Designing a minibinder against a dehydratase medium subunit

The target is the dehydratase medium subunit of Clostridium pasteurianum.

Target sequence: MKEKFNINKPTINVYFNPNIKDKNILNNILLGMEEESIPYKIEENSEKDSVKLGYIAAKNSKLEVGIGIGTDNIIVIHYSKLTLNNPLFKVKITDTKKNIRFIGANAARLVKKNPFKNMDFMY

Starting binder sequence: HKFFKLLKRFAKGDPNVAFVDLLDALIEDADEAYGESPEKAIEFLEEAIRSLESVIKNTKDDDIRNDAEILLIAAKKQLADLQ

The predicted pose of the binder on its target:
Amino acid sequence: MKEKFNINKPTINVYFNPNIKDKNILNNILLGMEEESIPYKIEENSEKDSVKLGYIAAKNSKLEVGIGIGTDNIIVIHYSKLTLNNPLFKVKITDTKKNIRFIGANAARLVKKNPFKNMDFMY
Amino acid sequence: HKFFKLLKRFAKGDPNVAFVDLLDALIEDADEAYGESPEKAIEFLEEAIRSLESVIKNTKDDDIRNDAEILLIAAKKQLADLQ
Repeated sequence: MKEKFNINKPTINVYFNPNIKDKNILNNILLGMEEESIPYKIEENSEKDSVKLGYIAAKNSKLEVGIGIGTDNIIVIHYSKLTLNNPLFKVKITDTKKNIRFIGANAARLVKKNPFKNMDFMY
Repeated sequence: HKFFKLLKRFAKGDPNVAFVDLLDALIEDADEAYGESPEKAIEFLEEAIRSLESVIKNTKDDDIRNDAEILLIAAKKQLADLQ
């Protein structure tokens, strides 16, 4: 029986804790993905650990990429084939707007198989 | 190992080899080696690290270097988990 919706649009998933101090970082991350034309889904989640958020986001993503923003002052890009404690990228939320935007772009470029934008450092 | 074949093509600038192809191969080959023994996985990852360091040293392409540096970090993390 096929009455339920079990088909979701393939998206990069962005999971964030609602208690993050600066929600403007979300807009910068999303802008980076929009510039690369990769669809995303953004959702609140009560988990506080960015690595766990990114991991769950990636596991639930048909594109296999997740972004986690908890209350631990980091942004995580995770990939579904990596283990929980080995996320692909970590960046401090206090990084420049440019670098935070590049996090969103690089999540999309992972999906598109394009070269990453250079960042000054990885966490 | 599939990783080394893909890395050779990637280092030459083959447009059909992307970062994620190398990352997937790194993970798969390490897992296959671990299935034989943890020591085989360590040997594979140590060779992968040396190969990535060579690409980083020798490439003139900043995009190739950047991707190889990210892969190097991933390989080192996997190796640390085994030790």

All structures and binding outcomes here are a computational model's predictions, and none has been measured.

The first variant changes the binder's Asp24 to asparagine (Asp24Asn) and is predicted to be strongly deleterious. In helix 2 of the starting design, Asp24 hydrogen-bonds to the target's Tyr79 and lies against its Lys81, forming a salt bridge. Asparagine has nearly the same shape but no charge, which suggests that the salt bridge matters. The variant cannot be placed reliably on the target, so its contacts are unknown.

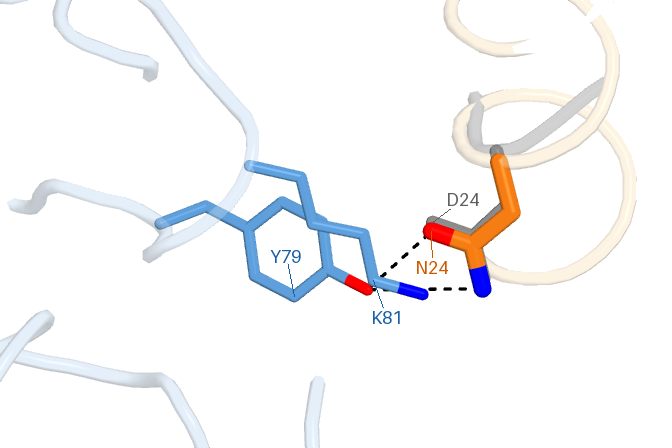
Asp24Asn near the target's Tyr79 and Lys81, with the old side chain gray, the new one orange and target residues blue. Here and below, any dashes link polar atoms that lie close in one sampled model; some don't hold up in repeat predictions, and the text doesn't count them.

Phe19Lys, also in helix 2, is predicted to bind more weakly. Phenylalanine rests on a hydrophobic patch formed by the target's Leu88, Leu110 and Phe116. Lysine keeps Phe116, touches Arg109 and hydrogen-bonds to the target backbone at Arg109, Lys112 and Asn114, but leaves both leucines. The new bonds apparently do not repay the lost hydrophobic packing.

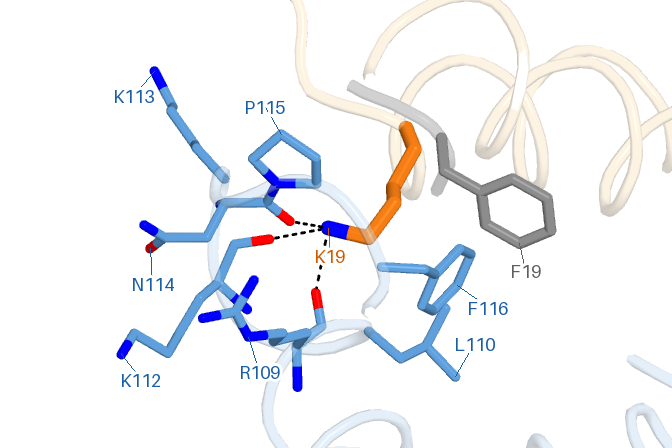
Phe19Lys with target residues including Arg109, Leu110 and Phe116.

With Asp24Glu, predicted affinity is lower. Glutamate preserves the hydrogen bond to the target's Tyr79 and the salt bridge to Lys81, but its extra methylene brings the negative charge close to the target's Glu64. Repulsion is a likely cost, so reach seems to matter here as well as charge.

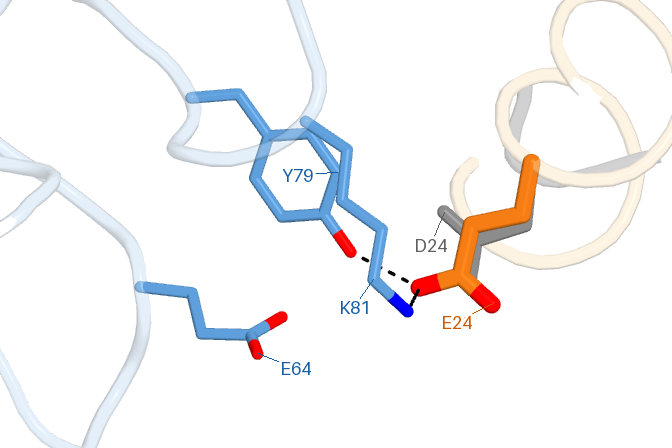
Asp24Glu with the target's Glu64, Tyr79 and Lys81.

Lys8Glu, in helix 1, is favored by the calculation. Neither side chain makes a lasting contact with the target, so contacts do not explain the gain. The charge reversal might suit the lysine-rich binding site from a distance, or affect the binder's own fold. This variant becomes the parent sequence, the best design so far and the basis for further changes.

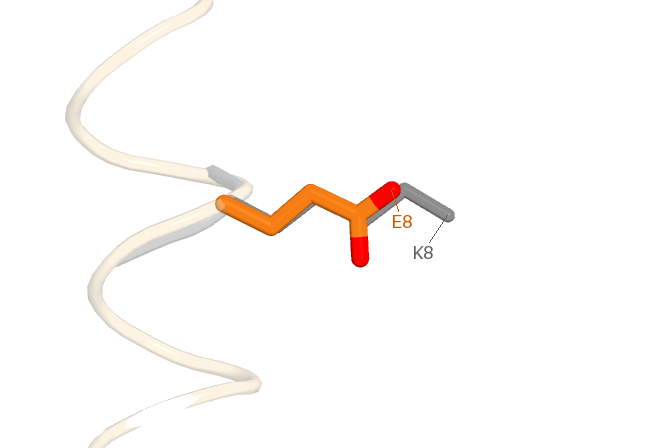
Lys8Glu, with no target residue close enough to draw.

Ile27Ala is predicted to be deleterious. From helix 2, isoleucine touches the target's Lys81 and Leu82, whereas alanine reaches only Lys81. The binder's Glu28 gains a salt bridge to Lys81, but its Asp63 and Asp67 lose their contacts with the target's Pro115 and Phe116. Alanine is probably too small to fill this part of the interface.

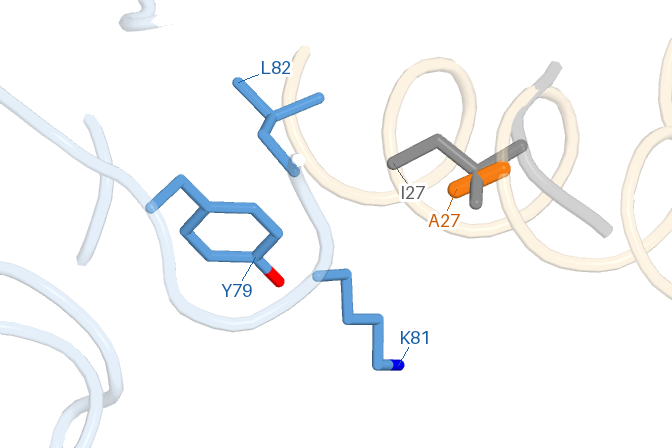
Ile27Ala with the target's Tyr79, Lys81 and Leu82.

The calculation strongly disfavors Leu23Phe. Leucine, in helix 2, sits against the target's Tyr79. With phenylalanine the binder docks differently, and the ring meets the target's Leu82, Asn86 and Leu88 instead. A bulky, flat ring probably does not fit the space that leucine occupies.

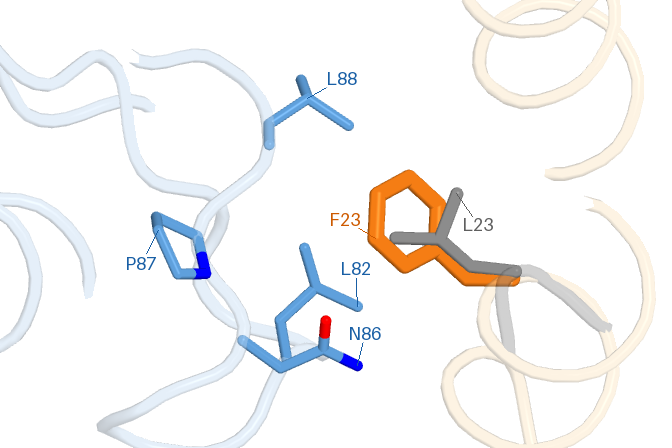
Leu23Phe near the target's Leu82, Asn86, Pro87 and Leu88, with the old binder laid onto the new pose.

Glu69Lys, in helix 4, is predicted to be neutral. Neither residue engages the target consistently, which may be why this position tolerates either charge. The parent sequence keeps Glu69.

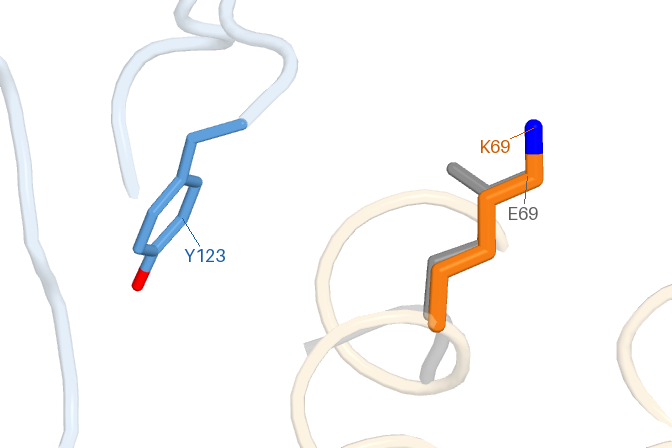
Glu69Lys with the target's Tyr123.

For Ile27Phe, predicted affinity is much lower. Isoleucine's packing against the target's Lys81 and Leu82 gives way to a complex too uncertain to interpret. Since alanine is also disfavored, the position seems to suit a hydrophobic side chain of intermediate size.

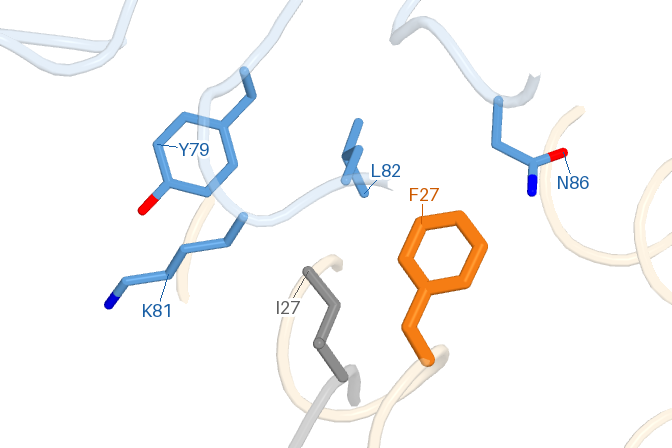
Ile27Phe with the target's Tyr79, Lys81, Leu82 and Asn86.

Leu23Tyr is predicted to bind far more weakly. The binder again adopts a different pose, trading leucine's contact with the target's Tyr79 for packing on Leu82 and Leu88 and a hydrogen bond to the Leu88 backbone. Both aromatic replacements displace the binder, pointing to ring size or shape as the difficulty.

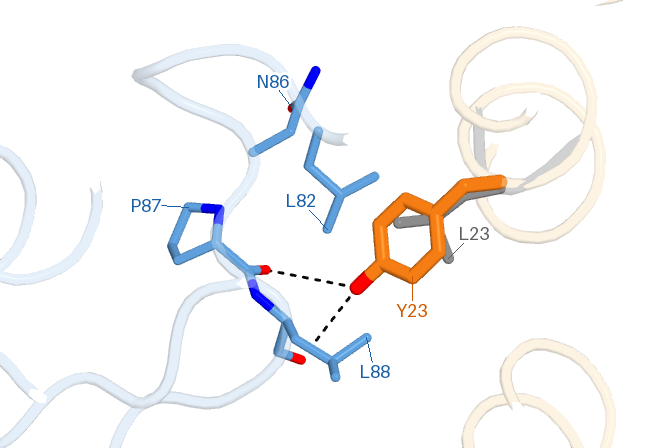
Leu23Tyr near the target's Leu82, Asn86, Pro87 and Leu88, with the old binder laid onto the new pose.

Asp24Pro is strongly disfavored by the calculation, and no dependable binding arrangement emerges. Proline cannot reproduce aspartate's hydrogen bond to the target's Tyr79 or its salt bridge to Lys81. It also lacks a backbone NH and may distort helix 2.

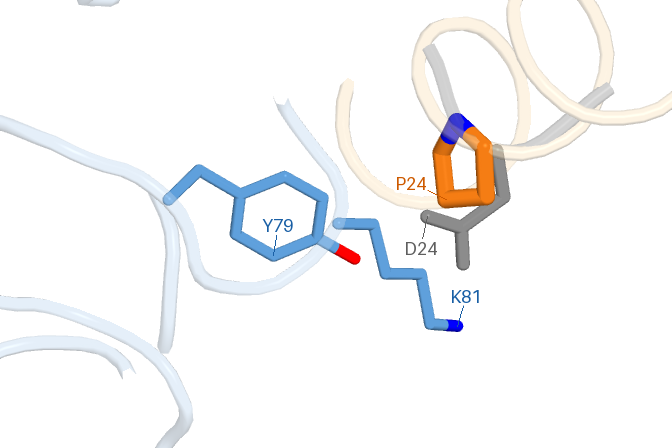
Asp24Pro near the target's Tyr79 and Lys81, with the variant laid onto the earlier design's pose.

Ala74His is predicted to bind more tightly. Alanine, in helix 4, makes no sustained contact with the target. Histidine reaches the target's Leu88, packing against it and hydrogen-bonding to its backbone. A ring with polar nitrogens can do both jobs, which plausibly accounts for the gain. His74 joins Glu8 in the parent sequence.

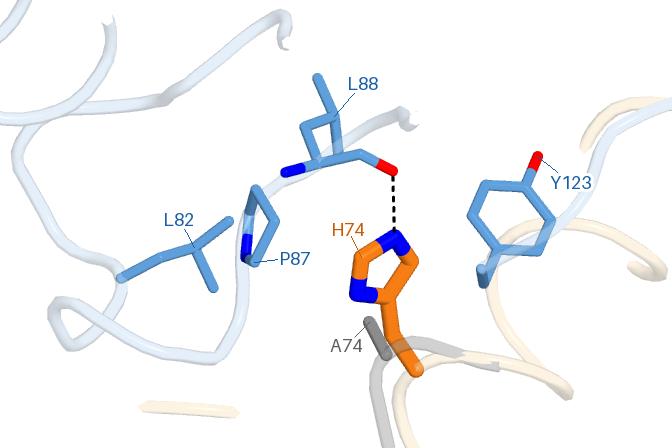
Ala74His with the target's Leu82, Pro87, Leu88 and Tyr123.

Leu26Ala leaves predicted affinity about the same. This helix 2 position has no regular contact with the target before or after the change. The binder's Ile70 and Ile73 lose touch with the target's Phe121 and Tyr123, respectively, at little apparent cost. Leu26 is retained.

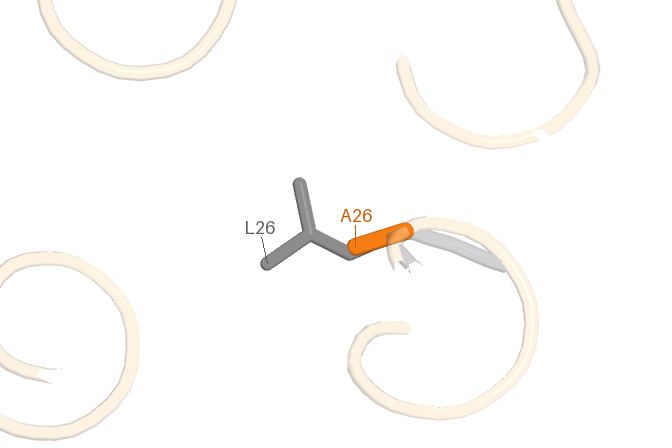
Leu26Ala, with no target residue near enough to show.

Ala18Ser, in the loop before helix 2, is predicted to be strongly deleterious. Both side chains lie against the target's Lys113, and elsewhere only the contact between the binder's Ile70 and the target's Phe121 is lost. That also happens in the neutral Leu26Ala, so the contacts do not explain so large an effect. Perhaps the added hydroxyl is poorly accommodated or alters the loop.

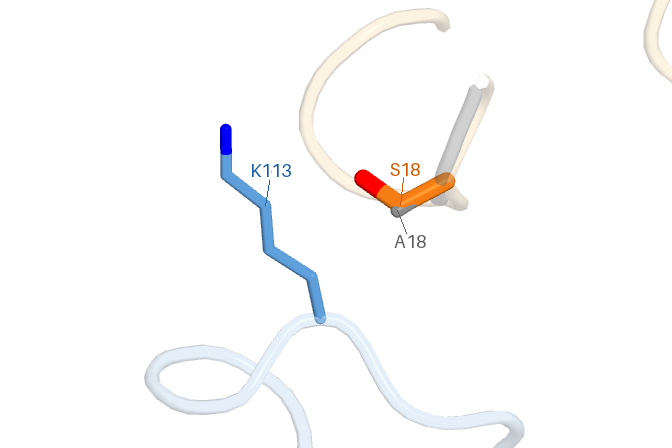
Ala18Ser with the target's Lys113.

The calculation disfavors Phe19Ile. Isoleucine keeps the contact with the target's Phe116 but, like lysine, misses Leu88 and Leu110. A new contact between the binder's Asp67 and the target's Pro115 does not compensate. Hydrophobicity alone seems insufficient, and the broad phenyl ring is probably what spans the patch.

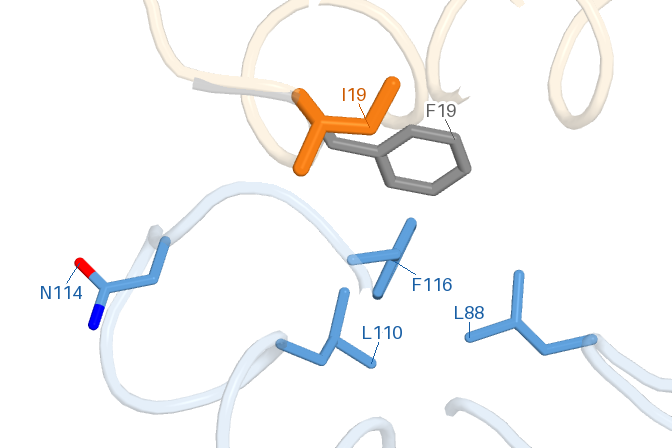
Phe19Ile with the target's Leu88, Leu110, Asn114 and Phe116.

Asp67Leu, in helix 4, lowers predicted affinity. Aspartate hydrogen-bonds to the backbone of the target's Phe116, whereas leucine can only pack against that residue. The binder's Asn66 also loses its bond to the Phe116 backbone and its contact with the target's Asn118, and Asp63 leaves the target's Pro115. Despite added packing further along the helix, this target loop appears to prefer polar partners for its backbone.

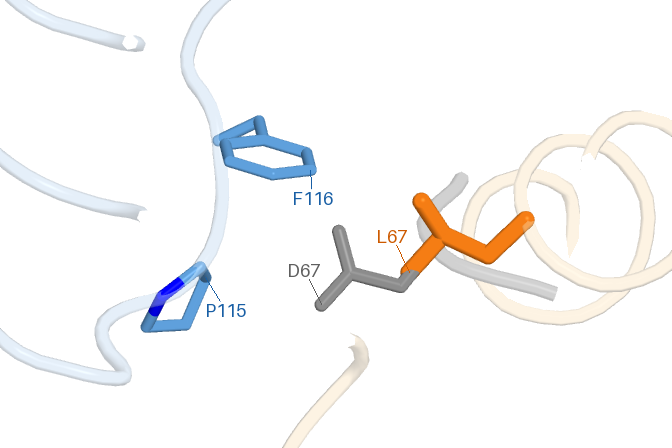
Asp67Leu with the target's Pro115 and Phe116.

Gln78Phe is predicted to be beneficial. Glutamine, in helix 4, has no persistent target contact, while phenylalanine settles against the target's Leu82. The binder's Leu23 now touches Leu82 too, although Ile27 no longer does, and Ile70 loses the target's Phe121. Better burial of Leu82 is a reasonable explanation. Phe78 is carried into the parent sequence.

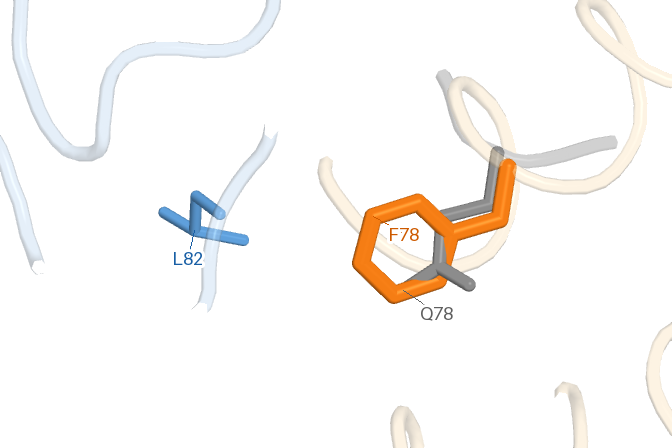
Gln78Phe with the target's Leu82.

Asp24Ile is predicted to bind much more weakly. Isoleucine still lies against the target's Lys81, but forms neither the salt bridge nor the hydrogen bond to Tyr79. Every uncharged replacement at this position carries a large predicted penalty and glutamate a smaller one, suggesting that charge matters most and length refines the fit.

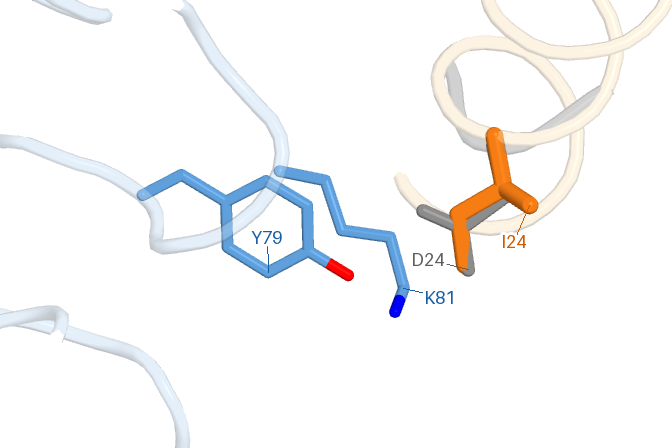
Asp24Ile with the target's Tyr79 and Lys81.

The best design overall combines Lys8Glu, Ala74His and Gln78Phe. Its predicted affinity is much higher than that of the starting design, and its interface is modelled with confidence.

Final binder sequence: HKFFKLLERFAKGDPNVAFVDLLDALIEDADEAYGESPEKAIEFLEEAIRSLESVIKNTKDDDIRNDAEILLIHAKKFLADLQ

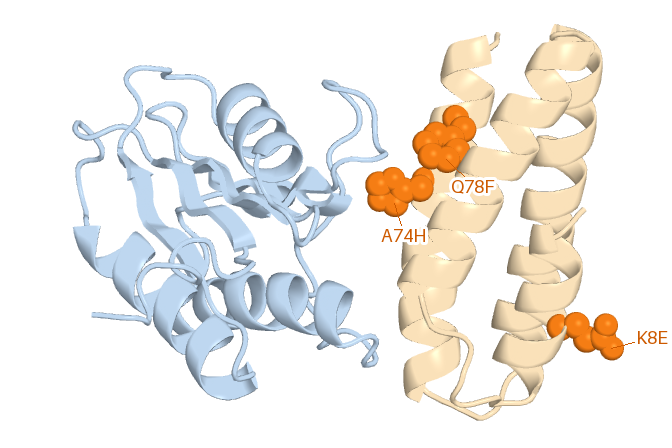
The whole final complex, with the target pale blue, the binder pale orange and side chains that differ from the start as orange spheres.

Against this target, the predictions favor an interface carried by the binder's helices 2 and 4. Helix 2 needs a short acidic side chain at position 24 for the target's Tyr79 and Lys81, and a broad aromatic ring at 19 across Leu88, Leu110 and Phe116. Binder positions 23 and 27 suit medium-sized aliphatic residues, and alanine is preferred to serine at 18. The binder's Val20 and Asp21 also meet the target's Lys113, by packing and a salt bridge respectively, though neither is varied here.

On helix 4, the predictions favor hydrogen bonds to the target backbone, from Asp67 to the target's Phe116 and from His74 to its Leu88, together with a hydrophobic ring at 78 to cover its Leu82. The binder's Ile70, also untested, adds packing on the target's Phe89 and Phe116. Away from the interface, glutamate is preferred to lysine at binder position 8, while the changes at 26 and 69 make little predicted difference.

The calculations argue against removing the charge or lengthening the side chain at binder position 24, placing aromatic rings at 23 or 27, and shrinking 27 to alanine. They also disfavor giving up the ring at 19 or trading the hydrogen bond at 67 for hydrophobic packing.